User: A glutamine offers its polar amide from a helix otherwise rich in small, nonpolar side chains. It belongs to PEP phosphonomutase from Gammaproteobacteria. How does this nanobody meet it?

Target: MHQAATPLVLVNIWDPISALLAQQQGAKAVGTSSAALAWTLGYADGEQLPKDELLAAVRRLLRVCQVPLTVDIELGYSSEPQAVAQLVQQLAQLGVAGINLEDGAGTPELLCQKIAVCRALLAGQPLFINVRTDVFLRGLATSDEQAIAMCRQRFELYQAAGADGAFVPGLTSLTLAQELGEHIQLPLNLMGWPEKASLADLSRAKVQRISVGPAIFLASANATQQAIADYLQQPAPAAALNGSQLDRLCSGAAI

Starting nanobody: QLQLVETGGGLVKPGGSLRLSCVVSGFTYDVPFEAWVRQAPGKELEWVSDIIVKIDSIYYADSVKGRFTISTDNAKNTLYLQMSSLKPEDTAVYYCARLEKHDGIYYVYWGQGTQVTVSS

Backbone model:
């Protein structure tokens, strides 16, 4: 009889203390958010964090992690597959359990090349390669039906290249997630809970992983802003911090 | 256990051509990826060209585009690199590499290498 499988609820973290708190709360695995990791270090999102600072931050996280850590490396910090694979090899050597790697505005063939060279350079060392497609976030399709078809086609290519997981941020419909999950061979990861979904609903849709991106970091940043304003006896902020405001703030600080 | 054997290296004058072959012996599984990688004296490994077989996606390093052609012959279990317009900077040991997947595990196999020397 099929045992009910619980989807992995991945807690996104950005520093050693957020990793420790996530573990204290019972997280079974943790992952970076590229945005949160960059902002906490004073860089804008979008691969503005230098690779040596990324590696240093990951090293600090691994010092306190007792659960698997996955690292979001966005586009892989290069358009050259060999350069992406070298970064991935360094992360695997540090002890990272997985990565997120995305197609972004690039071609599916380029992501396939990045994945395949990563597998070759890892020399059989296990690493979970969770591939992200931005079909929904970038609005590449004119209908939901076309969007799902594009996702299916892309994940077939990425699986053939060596991917282990499928990540579709911006997919919020449980019905569409189930349709996709039933027609791909890769475990499906969503960003955020689909509205009104139970764990059983996610399991039926073959959704095996949920992550939240920078949401927890944003909650922390807003609380920090409020506490500083209170301490300085300044008026409450007019609106909550969002990602665009943090990007602008960090762009002005970048050296 | 799989063995990869490169042949076709040698000494050639600038502007010349060589065809490298990589013959695989042993039992073949699912093969997602095949590549040519070179190492010039005193330099790091350089990925020259590869094929992702299932999707027919081919990569060439900028240094070899338009001069080198990668191909396969699945009936002979052989990977080729046709090299044309050779330059002294193409002098290197050329390795073939093959990624295989079976039982959910990836295995990487390397050949022993073949020397290519481009000299007047």
């Amino acid at each position: 009889m099929h045992q009910a499988a619980t989807p992995l609820v991945l807690v996104n973290i950005w520093d050693p203390i957020s990793a420790l708190l996530a573990q204290q709360q019972g997280a079974k695995a943790v992952g970076t958010s590229s945005a949160a990791l960059a902002w906490t270090l004073g860089y804008a999102d979008g691969e503005q964090l230098p690779k040596d600072e990324l590696l240093a931050a990951v090293r600090r996280l691994l010092r306190v992690c007792q659960v698997p850590l996955t690292v979001d490396i966005e586009l892989g910090y290069s358009s050259e597959p060999q350069a992406v694979a070298q970064l991935v090899q360094q992360l695997a050597q540090l002890g990272v359990a997985g990565i997120n790697l995305e197609d972004g505005a690039g071609t599916p063939e380029l992501l396939c090349q990045k994945i395949a060279v990563c597998r070759a350079l890892l020399a059989g060392q296990p690493l979970f390669i969770n591939v992200r497609t931005d079909v929904f976030l970038r609005g590449l399709a004119t209908s939901d039906e076309q969007a799902i078809a594009m996702c299916r086609q892309r994940f077939e290519l990425y699986q053939a290249a060596g991917a282990d997981g499928a990540f579709v941020p911006g997919l919020t419909s449980l019905t569409l997630a189930q349709e996709l999950g039933e027609h791909i061979q890769l475990p499906l990861n969503l960003m955020g809970w689909p509205e009104k979904a139970s764990l059983a609903d996610l399991s039926r849709a073959k959704v095996q992983r949920i992550s939240v991106g920078p949401a927890i970091f944003l909650a922390s940043a807003n609380a920090t802003q409020q506490a500083i304003a209170d301490y300085l006896q300044q008026p409450a902020p007019a609106a909550a911090l969002n990602g665009s405001q943090l990007d602008r703030l960090c762009s002005g600080a970048a050296i | 256990q799989l063995q990869l054997v490169e042949t076709g290296g040698g000494l050639v004058k600038p502007g010349g051509s060589l065809r490298l072959s990589c013959v695989v012996s042993g039992f073949t599984y699912d093969v997602p990826f095949e590549a040519w990688v070179r190492q010039a004296p005193g330099k790091e490994l350089e990925w020259v060209s590869d094929i992702i077989v299932k999707i027919d996606s081919i990569y060439y390093a900028d240094s070899v585009k338009g001069r080198f052609t990668i191909s396969t012959d699945n009936a002979k279990n052989t990977l080729y690199l046709q090299m044309s317009s050779l330059k002294p900077e193409d002098t290197a040991v050329y390795y073939c590499a093959r990624l295989e997947k079976h039982d959910g595990i990836y295995y990487v196999y390397w050949g022993q290498g073949t020397q290519v020397t481009v000299s007047s």

Reply: Every structure and outcome here is computed, with nothing measured in an assay. Numbering is sequential along each chain, not an antibody scheme.

That glutamine, target Q113, hydrogen-bonds with binder D50 and S57 and touches I52 and Y59, all in CDR2. CDR1 covers target A116 and A120, CDR3 lies against R119, and the framework meets Q82. This design is our initial reference.

User: What do I52→W and I55→W do together in CDR2?

Reply: Predicted affinity falls sharply. Both isoleucines touch target C112, with I52 also against Q113 and A116, and I55 against L157. The variant has no reliable placement, perhaps because two indoles need more room than these helices allow.

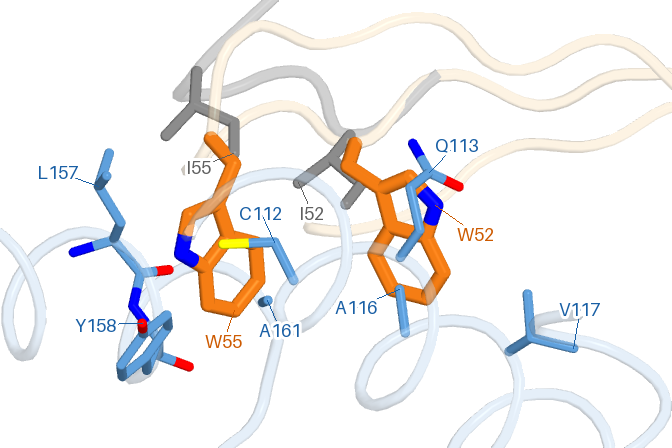
I52→W and I55→W are overlaid on the reference pose near target C112 and L157, with old side chains gray, new ones orange and target residues blue. Dashes in these pictures mark polar contacts in a single prediction; the text follows the consensus of the predictions, so the two can differ.

User: And I55→M with Y106→E in CDR3?

Reply: The pair is predicted to be very damaging. Binder Y106 rests on target R119 and G162 and hydrogen-bonds to the G162 backbone. Glutamate might seem to suit arginine, but no trustworthy complex emerges. Either the lost ring or the more flexible methionine could be responsible.

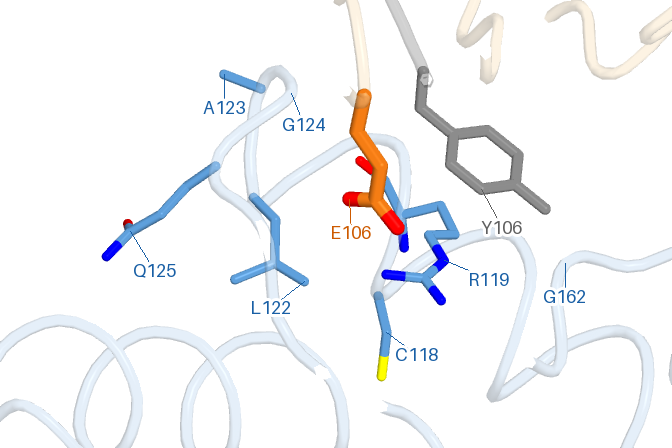
Y106→E is overlaid on the reference pose near target R119 and G162.

User: What about S57→E alone?

Reply: Predicted affinity falls. Binder S57 bonds to target Q113 through both backbone and hydroxyl. The variant's placement is uncertain, but a longer, charged side chain may fit poorly so near target E109.

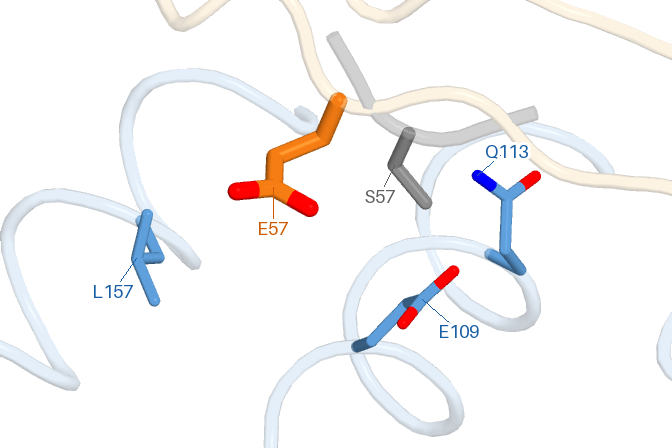
S57→E appears with target E109, Q113 and L157.

User: How does L99→R in CDR3 fare?

Reply: It is predicted to be strongly damaging. Binder L99 leans on target R119, whose hydrocarbon stem suits leucine. With arginine, no dependable pose remains, plausibly because a nonpolar contact gives way to neighboring positive charges.

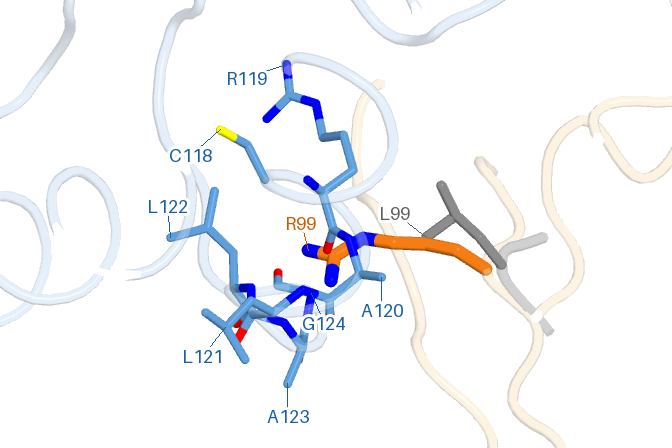
L99→R is overlaid on the reference pose near target R119 and A120.

User: Suppose I55→W comes with Y106→L?

Reply: Predicted affinity falls steeply, and the new contacts cannot be read reliably. Tryptophan may crowd target C112 and L157, while leucine lacks tyrosine's reach and hydroxyl for target G162. Neither mutation is isolated.

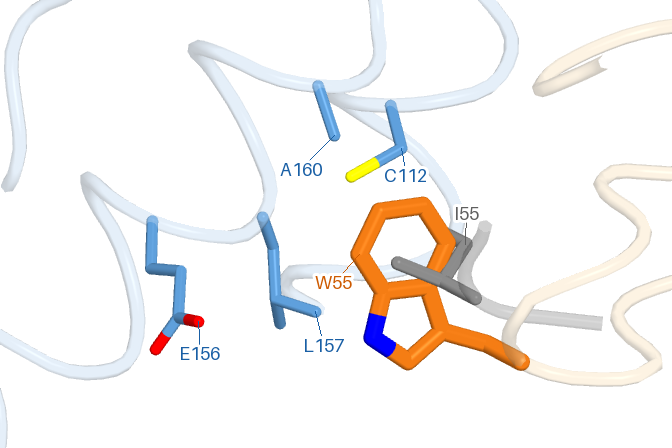
I55→W appears with target C112, L157 and A160.

User: What of F33→Y in CDR1 with Y59→F in CDR2?

Reply: Together they are predicted to be severely damaging. Binder F33 covers target A116 and A120, and Y59 touches P81 and Q113. The variant finds no convincing pose. One possibility is that the alanine methyls leave the new hydroxyl at 33 without a partner.

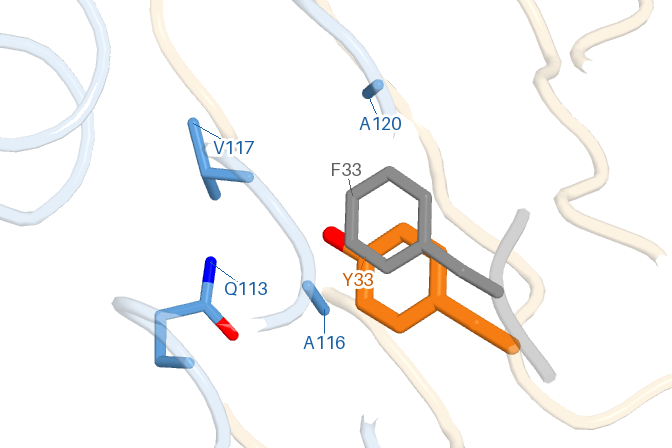
F33→Y appears with target A116 and A120.

User: And Y59→F paired with S57→V?

Reply: This variant is predicted to be tolerated, about level with the reference, which stays unchanged. Binder F59 keeps target P81 and Q113, suggesting the ring matters more than its hydroxyl. V57 trades serine's bonds to Q113 for packing against target E109, and binder I55 loses touch with C112.

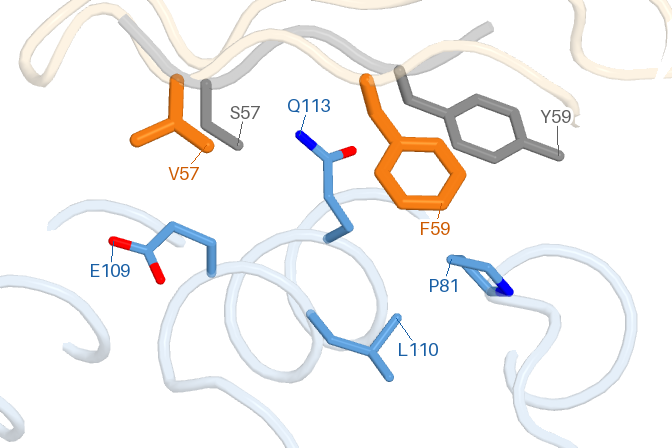
Y59→F and S57→V appear with target P81, E109 and Q113.

User: What happens with L99→N?

Reply: There is a large fall in predicted affinity. Leucine's contact with target R119 gives way to an unresolved complex. Asparagine is neutral, so charge cannot explain both mutations at 99; losing leucine's nonpolar shape could.

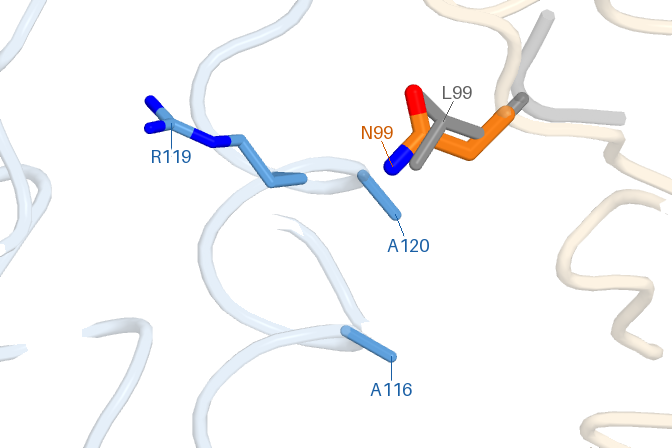
L99→N appears with target A116, R119 and A120.

User: How about F33→N with L99→I?

Reply: The combination is predicted to be highly damaging, with no credible placement. Asparagine may be too polar for target A116 and A120, and isoleucine's earlier branch may fit R119 poorly. Their effects cannot be separated.

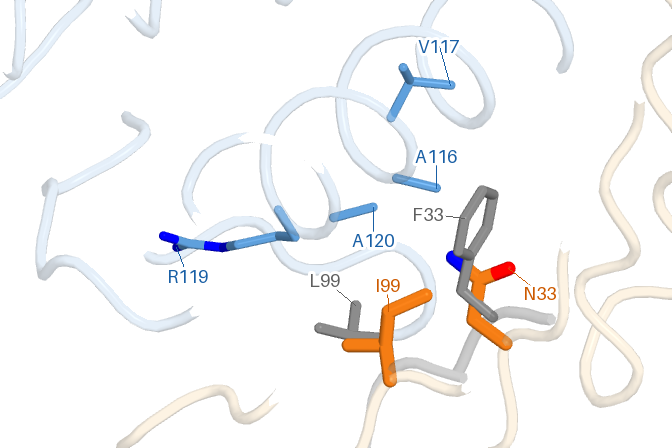
F33→N and L99→I appear with target A116, R119 and A120.

User: And F33→L alone?

Reply: It is predicted to be strongly advantageous and becomes the reference. Leucine keeps target A116 but gives up A120. Binder S57 gains a hydrogen bond and packing with target E109, while Y106 stops packing against G162. A smaller, still nonpolar residue may let the nanobody settle better on the helix.

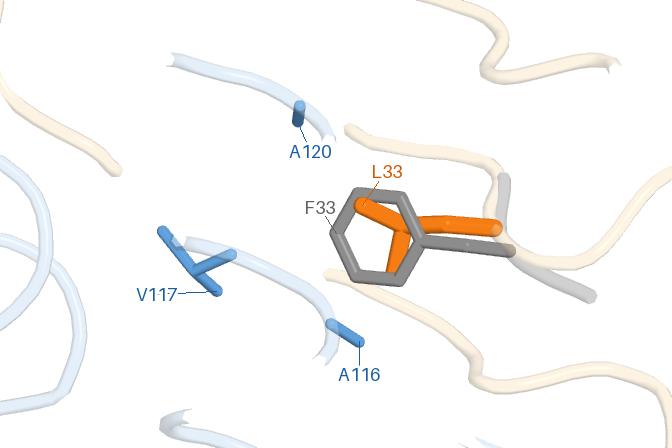
F33→L appears with target A116, V117 and A120.

User: With L33 carried forward, what do Y59→F and Y106→R do?

Reply: Predicted affinity falls far below the reference. The tyrosines lie against target P81, Q113 and R119, whereas the variant cannot be placed with confidence. Arginine facing R119 is the likelier cause, since F59 is tolerated in another pairing, but that is an inference.

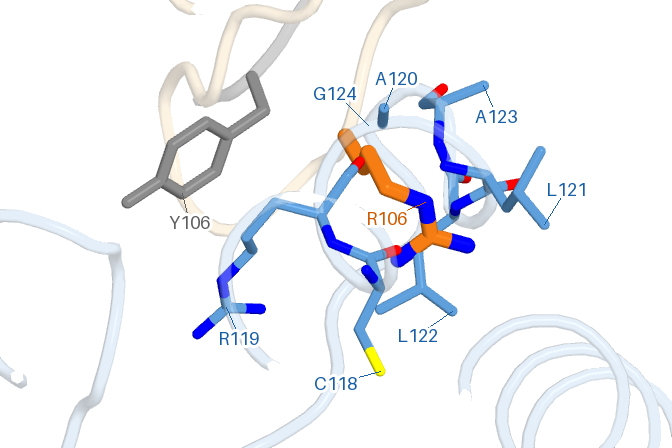
Y106→R is overlaid on the reference pose near target R119 and A123.

User: What about D50→I with Y106→F?

Reply: These are predicted to be very damaging. Binder I50 touches target V117 in place of aspartate's bond to Q113. F106 keeps R119, adding contact with target G162 and a backbone bond to G124. However, binder S57 and L45 lose their backbone bonds to target Q113 and Q82 respectively, and binder W47 leaves V117. Those losses seem to outweigh the CDR3 gains.

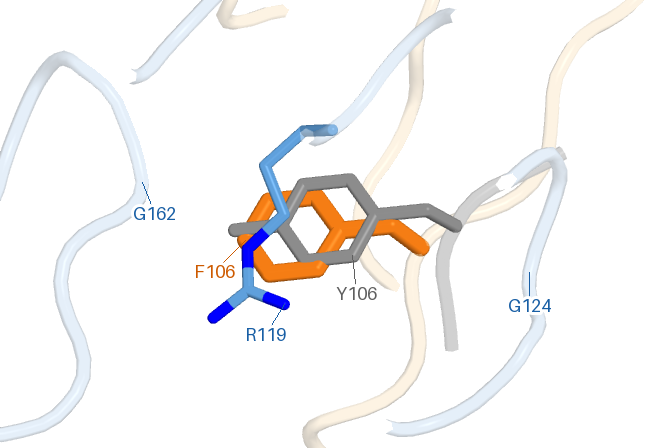
Y106→F appears with target R119, G124 and G162.

User: How does I58→A in CDR2 compare?

Reply: Predicted affinity falls greatly. Either side chain only grazes target E109 and Q113, so direct contacts do not explain it. Neighboring binder S57 loses a hydrogen bond to Q113, hinting that I58 supports the loop's shape.

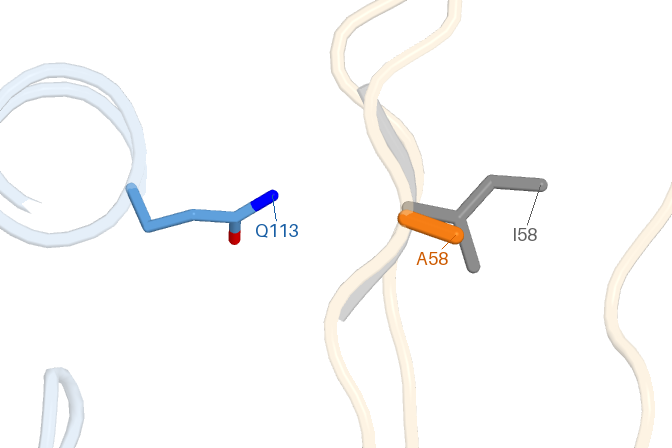
I58→A appears with target Q113.

User: And Y29→F with P32→I in CDR1?

Reply: Predicted affinity rises, and both mutations join the reference. Position 29 makes no lasting target contact either way. I32 reaches target A161, which proline does not, and binder Y106 gains a bond to the G162 backbone. The added nonpolar contact is a plausible cause, though neither mutation appears alone.

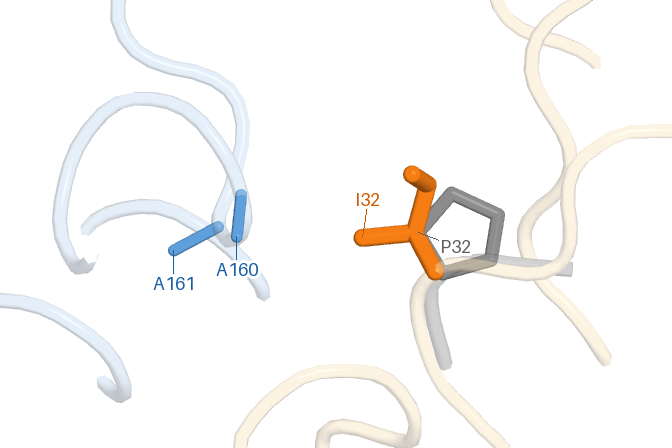
P32→I appears with target A160 and A161.

User: Which variant ranks highest overall?

Reply: The one carrying Y29→F, P32→I and F33→L, with a confidently modelled interface and predicted affinity far above the start.

Its sequence: QLQLVETGGGLVKPGGSLRLSCVVSGFTFDVILEAWVRQAPGKELEWVSDIIVKIDSIYYADSVKGRFTISTDNAKNTLYLQMSSLKPEDTAVYYCARLEKHDGIYYVYWGQGTQVTVSS

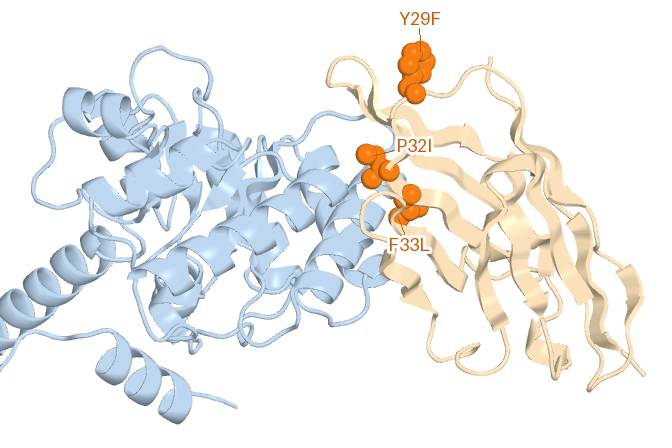
The whole complex shows the target in pale blue and the binder in pale orange, with Y29→F, P32→I and F33→L as orange spheres.

User: So what does this target want from a binder?

Reply: The predictions favor hydrogen-bond partners for target Q113, surrounded by closely fitting nonpolar side chains. Binder D50 and S57 supply those bonds beside an aromatic ring at 59, although V57 with F59 is tolerated. Binder L45 and W47 hold target Q82 through their backbones.

They also favor medium-sized aliphatic binder residues: I32 on target A161, L33 on A116, I52 and I55 around C112, and L99 on R119. Binder Y106 spans target R119 and G162, and I58 is worth keeping despite its scant contact.

They disfavor polar replacements at 99 and glutamate at 57. From paired mutations only, they also warn against tryptophan at 52 or 55, polar groups at 33, charge at 106 and losing D50.